# Changes to an antibody Fv at the surface of a Nitrosomonas toxin

The binder, an antibody Fv, covered a patch of a Nitrosomonas toxin formed by the end of a helix, the loop that follows it, and neighboring strands and loops.

Target sequence: MPRFIVAPRAREDIKKIGRYTRKKWGGKQSDKYLRGLEQRFQWLTDNPRIGSNRDEIKEGYHSFLYEKHTVFYTVTTNGDVNIIGIVGPGQSLNKYFN

Starting design: VH: EVQLVQSGAEVKKPGASVKVSCKASGYTDDLFPVYWVRQAPGQGLEWIGEIIPDEGKTNFNEKFKSRATLTVDTSTSTAYLELSSLRSEDTAVYYCARGPGGKYWGQGTLVTVSS VL: DIQMTQSPSSLSASVGDRVTITCKASQNIYSFLAWFQQKPGKAPKGLIRSASTLLSGVPSRFSGSGSGTDFTLTISSLQPEDFATYYCQQRYDYPLTFGQGTKVEIK

Predicted starting complex, target first:
């Protein structure tokens, strides 16, 4: 069983990415992109500190880059990886988090 | 099927450098981190560091940080570990590993450091 | 650094035996632990990730359990090909340290 949790906001971010990539690249490439993204979530369940520390945004935040998107996550008190948000090109981190 | 094929054995003198290659085949579009581990004769496993292919980001065991360089050539699906200022205690088999939970390992590269 | 201590250092067992190996972390690593098998003269191979998740292609007689600081690898019915050295590795914090290994030998 995967040990990552996709928070509601991140789930919505994934839906937006899917709609954008499907419109721009077609269904096959969109599915490949989304599968790759989920694969990266699995990496975090192997080694949660592989991403960059982002305590400047909020204590405990980490991020990693996947293609054109930056994935933000935390490790919960139960040791689960919580995917909290995905920020794309052209989005302001300040606007996204504040 | 994923295979990791490493470069052949090396014999080096103290103070030299060695560059070990690790070529992946079977999955050229996998972007899993590449982990490097070594094993001295009769000893256990020691984690050296890792590199994320698409970012070039590295994480090192502090013990090796000043002497180790990790690189990836994504066009050939080949990762490299370069270790400089070699000492006799660096004599070991050097492994690359990839995949979920470190599933796939190269066959190992024996590096012997002797004067 | 997080220290990983395996017990026992070695054991002798017969084909068909249930084998249990333990791994203890010096601090909480939650479930960020992997298990590896290494046969003499060969590279290691991954068995288990995230303490209890069996990697694909690994026989179902292998299982892992535990969280926090105490972890167990179990082989439910030992086979001839299972005589090897087993390592745990914590993957929670750098450096990603291994245990010292447990050698499983034929009786």
């Amino acid at each position: 069983m995967p040990r990552f949790i996709v928070a509601p906001r991140a789930r919505e971010d994934i839906k937006k990415i899917g709609r954008y990539t499907r419109k721009k690249w077609g269904g096959k490439q969109s599915d490949k992109y989304l599968r790759g993204l989920e694969q990266r979530f699995q990496w975090l369940t192997d080694n949660p500190r592989i991403g960059s520390n982002r305590d400047e945004i909020k204590e405990g935040y980490h991020s990693f880059l996947y293609e054109k998107h930056t994935v933000f996550y935390t490790v919960t008190t139960n040791g689960d990886v919580n995917i909290i948000g995905i920020v794309g090109p052209g989005q302001s981190l300040n606007k996204y988090f504040n | 099927e994923v295979q990791l094929v490493q470069s052949g054995a090396e014999v080096k003198k103290p103070g030299a450098s060695v560059k070990v290659s690790c070529k992946a085949s079977g999955y050229t579009d996998d972007l899993f981190p590449v982990y490097w581990v070594r094993q001295a004769p009769g000893q256990g496993l020691e984690w050296i560091g890792e590199i994320i292919p698409d970012e070039g980001k590295t994480n090192f065991n502090e013990k090796f940080k000043s002497r180790a360089t990790l690189t990836v050539d994504t066009s050939t699906s080949t990762a490299y570990l370069e270790l400089s200022s070699l000492r006799s205690e660096d004599t070991a088999v050097y492994y690359c590993a990839r995949g979920p939970g470190g599933k796939y390992w190269g066959q190992g590269t024996l590096v012997t450091v002797s004067s | 650094d997080i220290q990983m201590t395996q017990s026992p250092s070695s054991l002798s067992a017969s084909v068909g035996d249930r084998v249990t190996i333990t791994c203890k972390a010096s601090q909480n690593i939650y479930s960020f632990l992997a298990w590896f098998q290494q046969k003499p003269g060969k590279a290691p191979k991954g068995l288990i990730r995230s303490a209890s998740t069996l990697l694909s292609g690994v026989p179902s007689r292998f299982s892992g359990s535990g969280s926090g600081t105490d972890f167990t690898l179990t082989i439910s019915s030992l086979q001839p090909e299972d005589f090897a050295t087993y390592y745990c590795q914590q993957r929670y914090d750098y450096p990603l340290t291994f245990g010292q290994g447990t050698k499983v030998e034929i009786k």

The helix presented R40, W43, T45 and D46, and the loop continued with N47, P48, R49 and I50, giving a mixture of nonpolar surface and charge. L65 and the turn around G79 flanked the patch.

Binder residues are marked HC (heavy chain) or LC (light chain) and numbered sequentially along each chain, without an antibody numbering scheme. Unmarked residues belong to the target. Each step was compared with the working design, the best one found up to that point. All structures and effects on binding came from computation, and none was measured.

## 1. LC S50Y

LC S50, in CDR-L2, hydrogen-bonded to the backbone of T45. With tyrosine there, predicted affinity was essentially unchanged, and the starting design was retained. The ring lay against R3 and T45, and LC T53 gained a hydrogen bond to R3. These contacts may have offset the loss of the serine's bond.

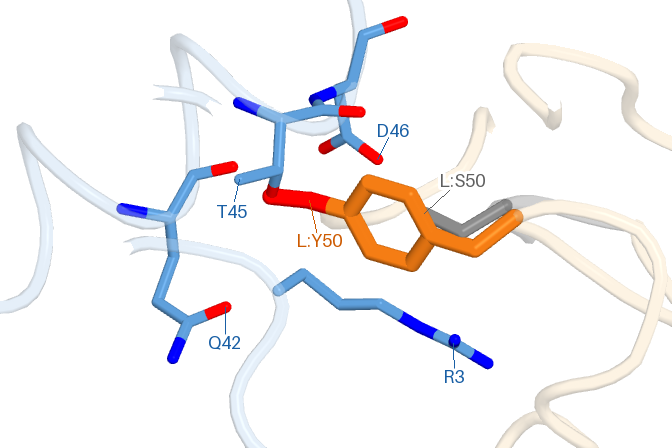
LC S50Y is shown with target R3, Q42, T45 and D46, with the old side chain in gray, the new one in orange and target residues in blue. Dashes in these pictures mark polar contacts in a single prediction; the description keeps to bonds found in a majority of the models.

## 2. HC P33G/D54Q and LC Y92W/D93N

HC P33 rested on W43 and I50, and LC Y92 on P48. HC D54 and LC D93 formed salt bridges with R40 and R49, respectively. The combination was computed to be about neutral and was not adopted.

Both salt bridges disappeared, and HC G33 only grazed W43. However, LC W92 spread over P48, R49 and V75, HC Q54 met L65, and HC F32 reached R40 and I50. Broader packing plausibly compensated for the lost charge pairs.

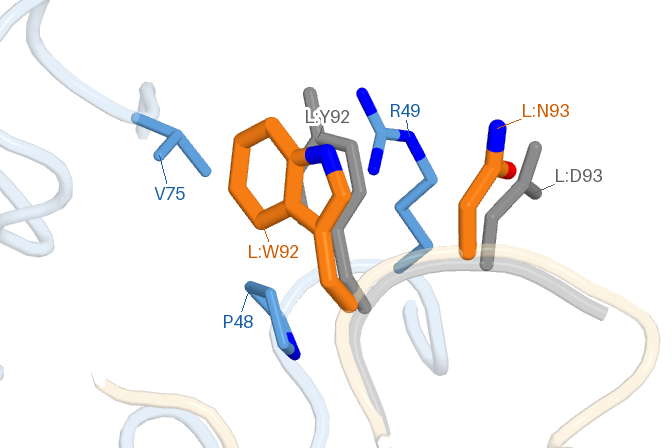
LC Y92W/D93N is shown with target P48, R49 and V75.

## 3. HC P33N and LC Y92N

This step put asparagines in place of HC P33, against W43 and I50, and LC Y92, against P48. Predicted affinity decreased, and the pair was discarded. HC N33 kept the proline's partners, but LC N92 left P48 and bonded to R49 through its backbone. HC E50 also lost its hydrogen bond to N47. Small polar amides may have suited these nonpolar surfaces poorly, although neither change was tested alone.

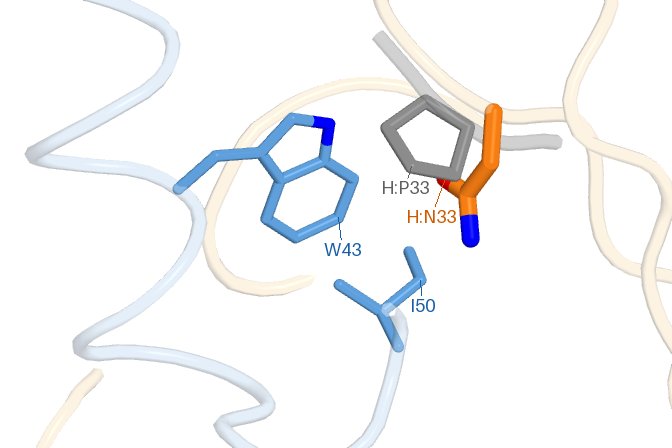
HC P33N is shown with target W43 and I50.

## 4. HC P33L/P100F/K103P and LC Y30N

HC P33 touched W43 and I50, HC P100 brushed D46, and HC K103 had no persistent partner. LC Y30 lay along N78 and G79. The set was computed to be strongly unfavorable and was dropped.

HC F100 reached W43 and D46, but HC L33 retained only I50 and LC N30 only G79. The hydrogen bond from LC R49 to T45 was also lost. Weaker packing may have contributed, as may the new proline, which could constrain CDR-H3 without touching the target.

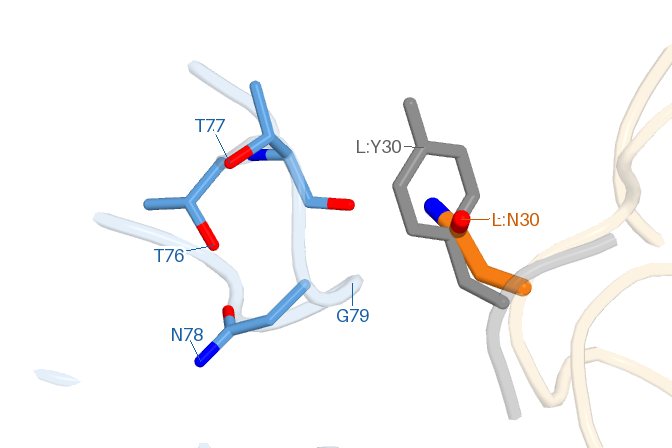
LC Y30N is shown with target T76, T77, N78 and G79.

## 5. HC G101Y

The backbone of HC G101, in CDR-H3, hydrogen-bonded to D46. Substituting tyrosine caused a large decrease in predicted affinity, so glycine stayed. The tyrosine found no lasting contact, and the bonds from HC E50 to N47 and from LC R49 to T45 also vanished. Lacking a side chain, glycine probably allowed a close approach or a backbone shape that tyrosine could not match.

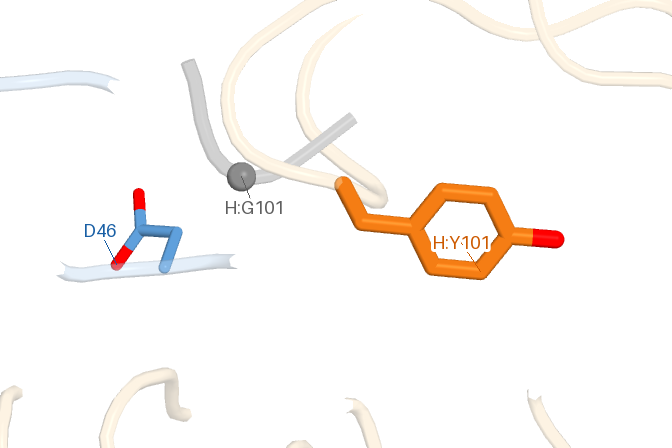
HC G101Y is shown with target D46.

## 6. HC P33W/I52L and LC F32N/D93Q

HC P33 contacted W43 and I50, HC I52 contacted I50, and LC F32 covered T45, P48 and V75. LC D93 paired with R49. Predicted affinity fell sharply, and the variant was rejected. It could not be placed reliably on the target, so its contacts offered no explanation. Crowding by the tryptophan and removal of the LC F32 ring were both possible causes.

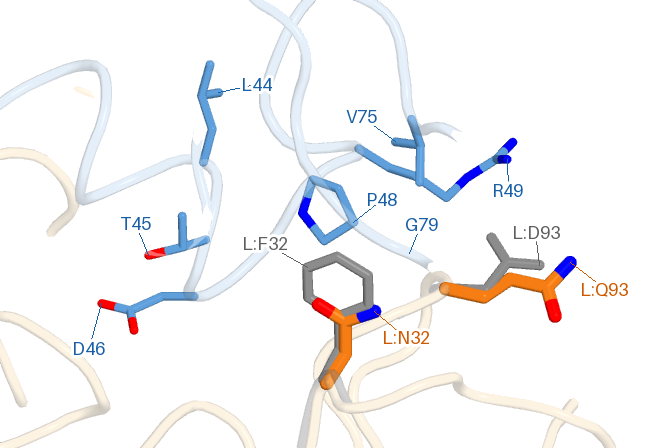
LC F32N/D93Q, laid onto the earlier design's pose, is shown with target L44, T45, D46, P48, R49, V75 and G79.

## 7. LC F32Y

LC F32, in CDR-L1, sat against T45, P48 and V75. Adding a hydroxyl to its ring was computed to be favorable, and this variant became the working design.

LC Y32 kept T45 and P48, exchanged V75 for P2 and G79, and hydrogen-bonded to the G79 backbone. Nearby, LC Y30 gained a bond to the T77 backbone. The benefit probably came from preserving aromatic packing while supplying a polar partner for the main chain of the target's turn.

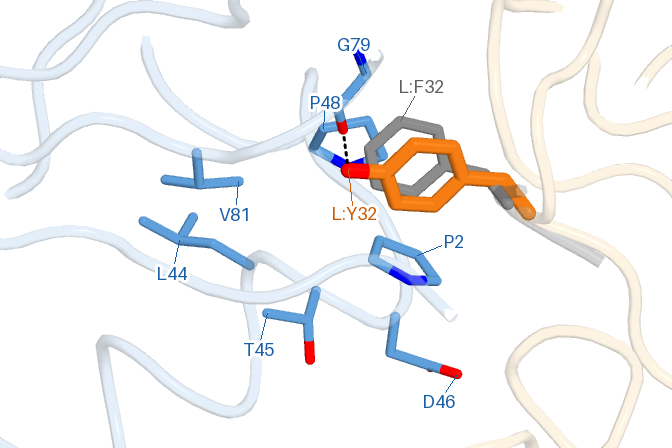
LC F32Y is shown with target P2, L44, T45, D46, P48, G79 and V81.

## 8. HC D29M/F32W and LC Y30N/R91T

HC D29 skimmed Q39 and W43, HC F32 leaned on W43, and LC Y30 lined the turn from T77 to G79. LC R91 engaged D46 through packing, a salt bridge and a bond to its backbone. Together the changes lowered predicted affinity, and none was kept.

HC M29 made no stable contact, while HC W32 added Q39. LC N30 and LC T91 preserved the bonds to the target backbone but gave up some packing and, for LC T91, the salt bridge. Those losses may have outweighed the gains.

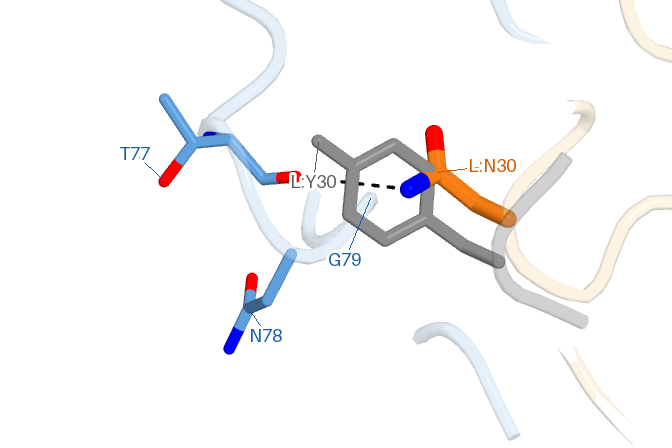
LC Y30N is shown with target T77, N78 and G79.

## 9. LC R91W

Here LC R91, the CDR-L3 partner of D46, was changed alone. Tryptophan was computed to be unfavorable, and arginine remained. LC W91 lost D46 and bonded to R49 through its backbone, while HC E50 shifted from N47 and I50 to a salt bridge with R49. A neutral ring apparently could not replace a positive charge beside the target's carboxylate.

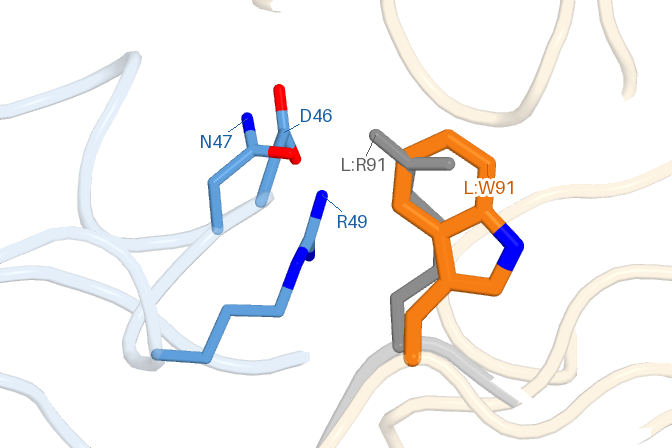
LC R91W is shown with target D46, N47 and R49.

## 10. HC D29I/K57R

HC D29 had only marginal contact with Q39 and W43, and HC K57, in CDR-H2, rested against S52. Predicted affinity increased, and both changes entered the working design.

HC R57 hydrogen-bonded to S52 and the I50 backbone and lay against G51, although HC E50 lost N47 and I50. Arginine's guanidinium group can bridge several acceptors, which would suit this loop. Since HC I29 had no regular partner, arginine was the likelier source of the gain, but it was not isolated.

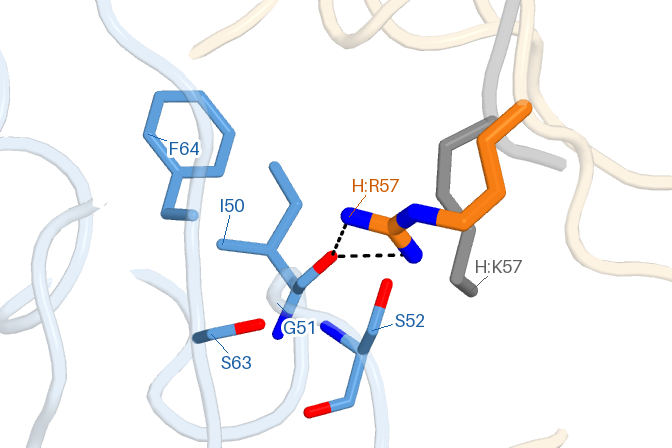
HC K57R is shown with target I50, G51, S52, S63 and F64.

## 11. HC P33K

In the working design, HC P33 now touched only W43. Lysine decreased predicted affinity and was not carried forward. HC K33 contacted I50 instead, and CDR-H2 rearranged its contacts, with HC P53 leaving W43 and HC D54 regaining its salt bridge to R40. The lysine's charged tip had no evident partner, which may have been costly beside nonpolar residues.

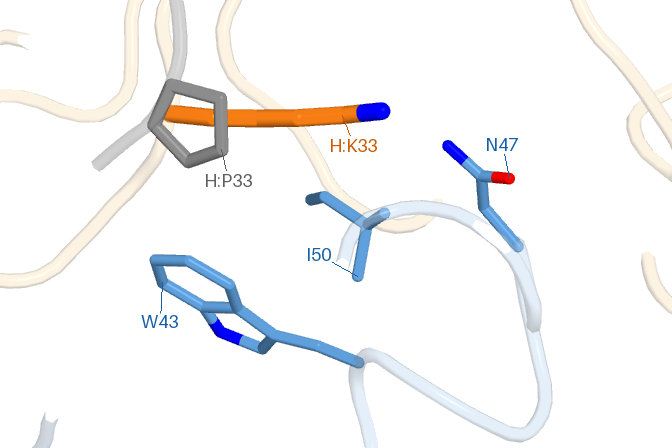
HC P33K is shown with target W43, N47 and I50.

## 12. HC P100I

HC P100 lay against W43 and D46. Isoleucine left predicted affinity about the same, so the working design stood. It touched the same residues, suggesting that either nonpolar side chain could fill this space.

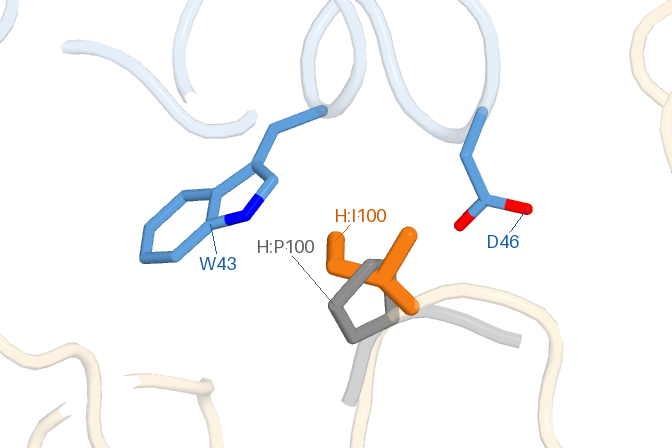
HC P100I is shown with target W43 and D46.

## 13. HC E55K and LC S31K/Y94W/L96E

HC E55 touched L65, LC S31 touched P2, and LC L96 just reached N47. LC Y94 hydrogen-bonded to N47 and rested on R49 and I50. The combination was computed to be highly unfavorable and was set aside.

The lysines kept their predecessors' contacts, and LC E96 bonded to N47. LC W94, however, retained only faint contact with R49, and LC R91 no longer packed against D46. A loosened fit of CDR-L3, perhaps aggravated by a new acid near D46, was a plausible cause.

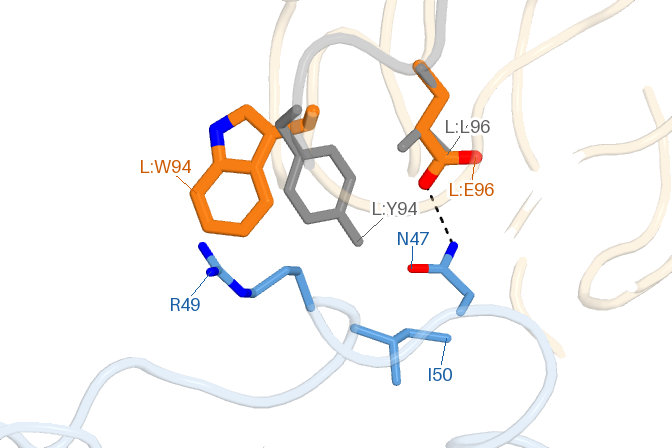
LC Y94W/L96E is shown with target N47, R49 and I50.

## 14. HC P100N and LC R91K/Y92N/L96E

HC P100 contacted W43 and D46, and LC R91 paired with D46. LC Y92 covered P48 and bonded to R49, while LC L96 lightly touched N47. A steep decrease in predicted affinity ruled this variant out. Its position on the target was too uncertain for contacts to be read. LC Y92N and LC L96E had each appeared in an earlier unfavorable set, but neither could be blamed individually.

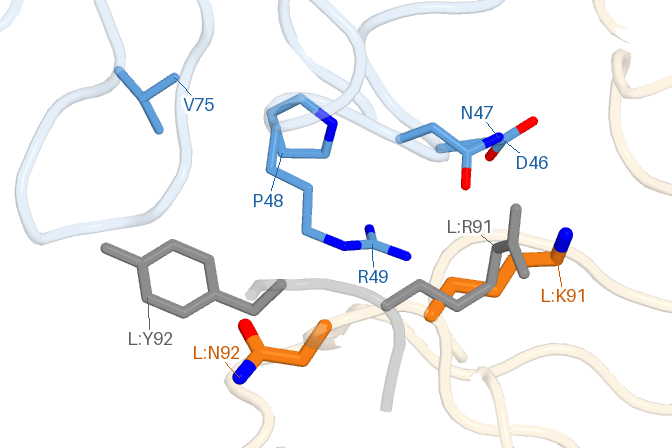
LC R91K/Y92N is shown with target D46, N47, P48, R49 and V75.

## 15. HC I29D/P33K/P100I and LC D93S

HC I29, which reverted to the original aspartate, had no consistent contact. HC P33 touched W43, HC P100 touched W43 and D46, and LC D93 formed a salt bridge with R49. This set increased predicted affinity and became the working design.

HC K33 now lay across W43 and I50 and hydrogen-bonded to N47. HC I100 extended to Q42, HC F32 gained R40, I50 and F64, and LC S93 held R49 by a hydrogen bond. Alone, HC P33K had been computed as unfavorable and HC P100I as neutral. The accompanying changes may have let the lysine find a polar partner, but no single change could be credited.

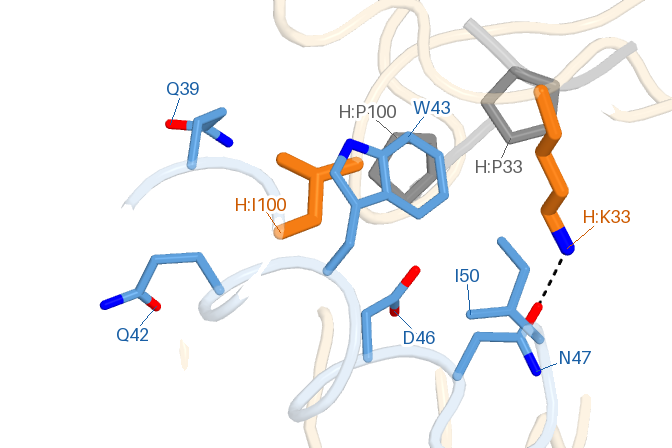
HC P100I/P33K is shown with target Q39, Q42, W43, D46, N47 and I50.

## 16. LC R91Q

LC R91 lay against D46, formed a salt bridge with it, and bonded to N47 through its own backbone. Glutamine was computed to be unfavorable and was not adopted. It made only glancing contact with D46, N47 and P48, and HC K33 lost its bond to N47. LC R49 and LC S50 formed new polar links to D46, but these apparently did not make up for the arginine.

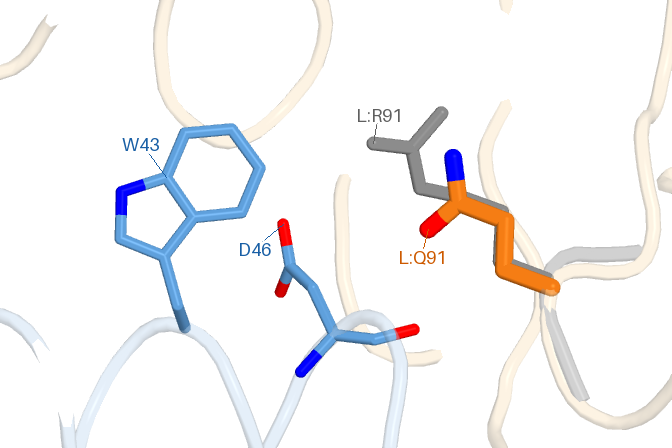
LC R91Q is shown with target W43 and D46.

## Final design and preferences of the target

The best design came from step 15 and differed from the start by HC P33K/K57R/P100I and LC F32Y/D93S. Its predicted affinity was much higher than that of the starting design, and its interface was modelled with confidence.

Final design: VH: EVQLVQSGAEVKKPGASVKVSCKASGYTDDLFKVYWVRQAPGQGLEWIGEIIPDEGRTNFNEKFKSRATLTVDTSTSTAYLELSSLRSEDTAVYYCARGIGGKYWGQGTLVTVSS VL: DIQMTQSPSSLSASVGDRVTITCKASQNIYSYLAWFQQKPGKAPKGLIRSASTLLSGVPSRFSGSGSGTDFTLTISSLQPEDFATYYCQQRYSYPLTFGQGTKVEIK

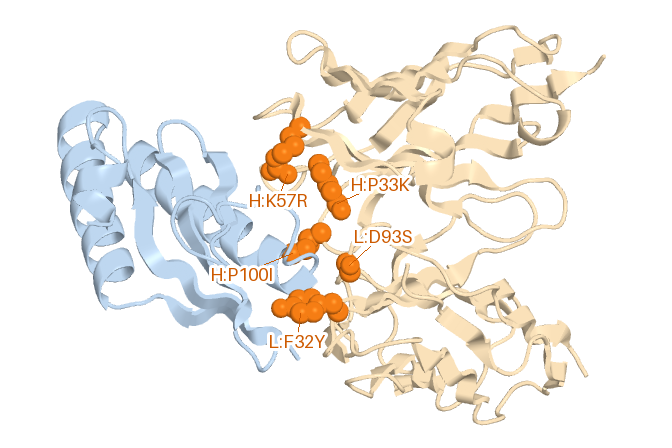
The whole final complex is shown with the target in pale blue, the binder in pale orange and side chains that differ from the start as orange spheres.

The predictions favored meeting D46 with arginine at LC 91 and the backbone of glycine at HC 101. They favored tyrosine at LC 32, which combined packing on T45 and P48 with a bond to the G79 backbone. The tyrosines at LC 30, 92 and 94 lined the T77 turn and the N47 to R49 loop, although their replacements were tested only in combinations.

Around W43 and I50, the preferred model used nonpolar surface from HC F32, I52 and I100, with arginine at HC 57 bonding to the I50 to S52 loop. Lysine at HC 33 was favored only in the combination where it reached N47. The salt bridge from LC 93 to R49 appeared dispensable.

The predictions argued most directly against bulk at HC 101 and neutral replacements at LC 91. With less certainty, they also disfavored asparagine in place of the light-chain aromatics and glutamate at LC 96.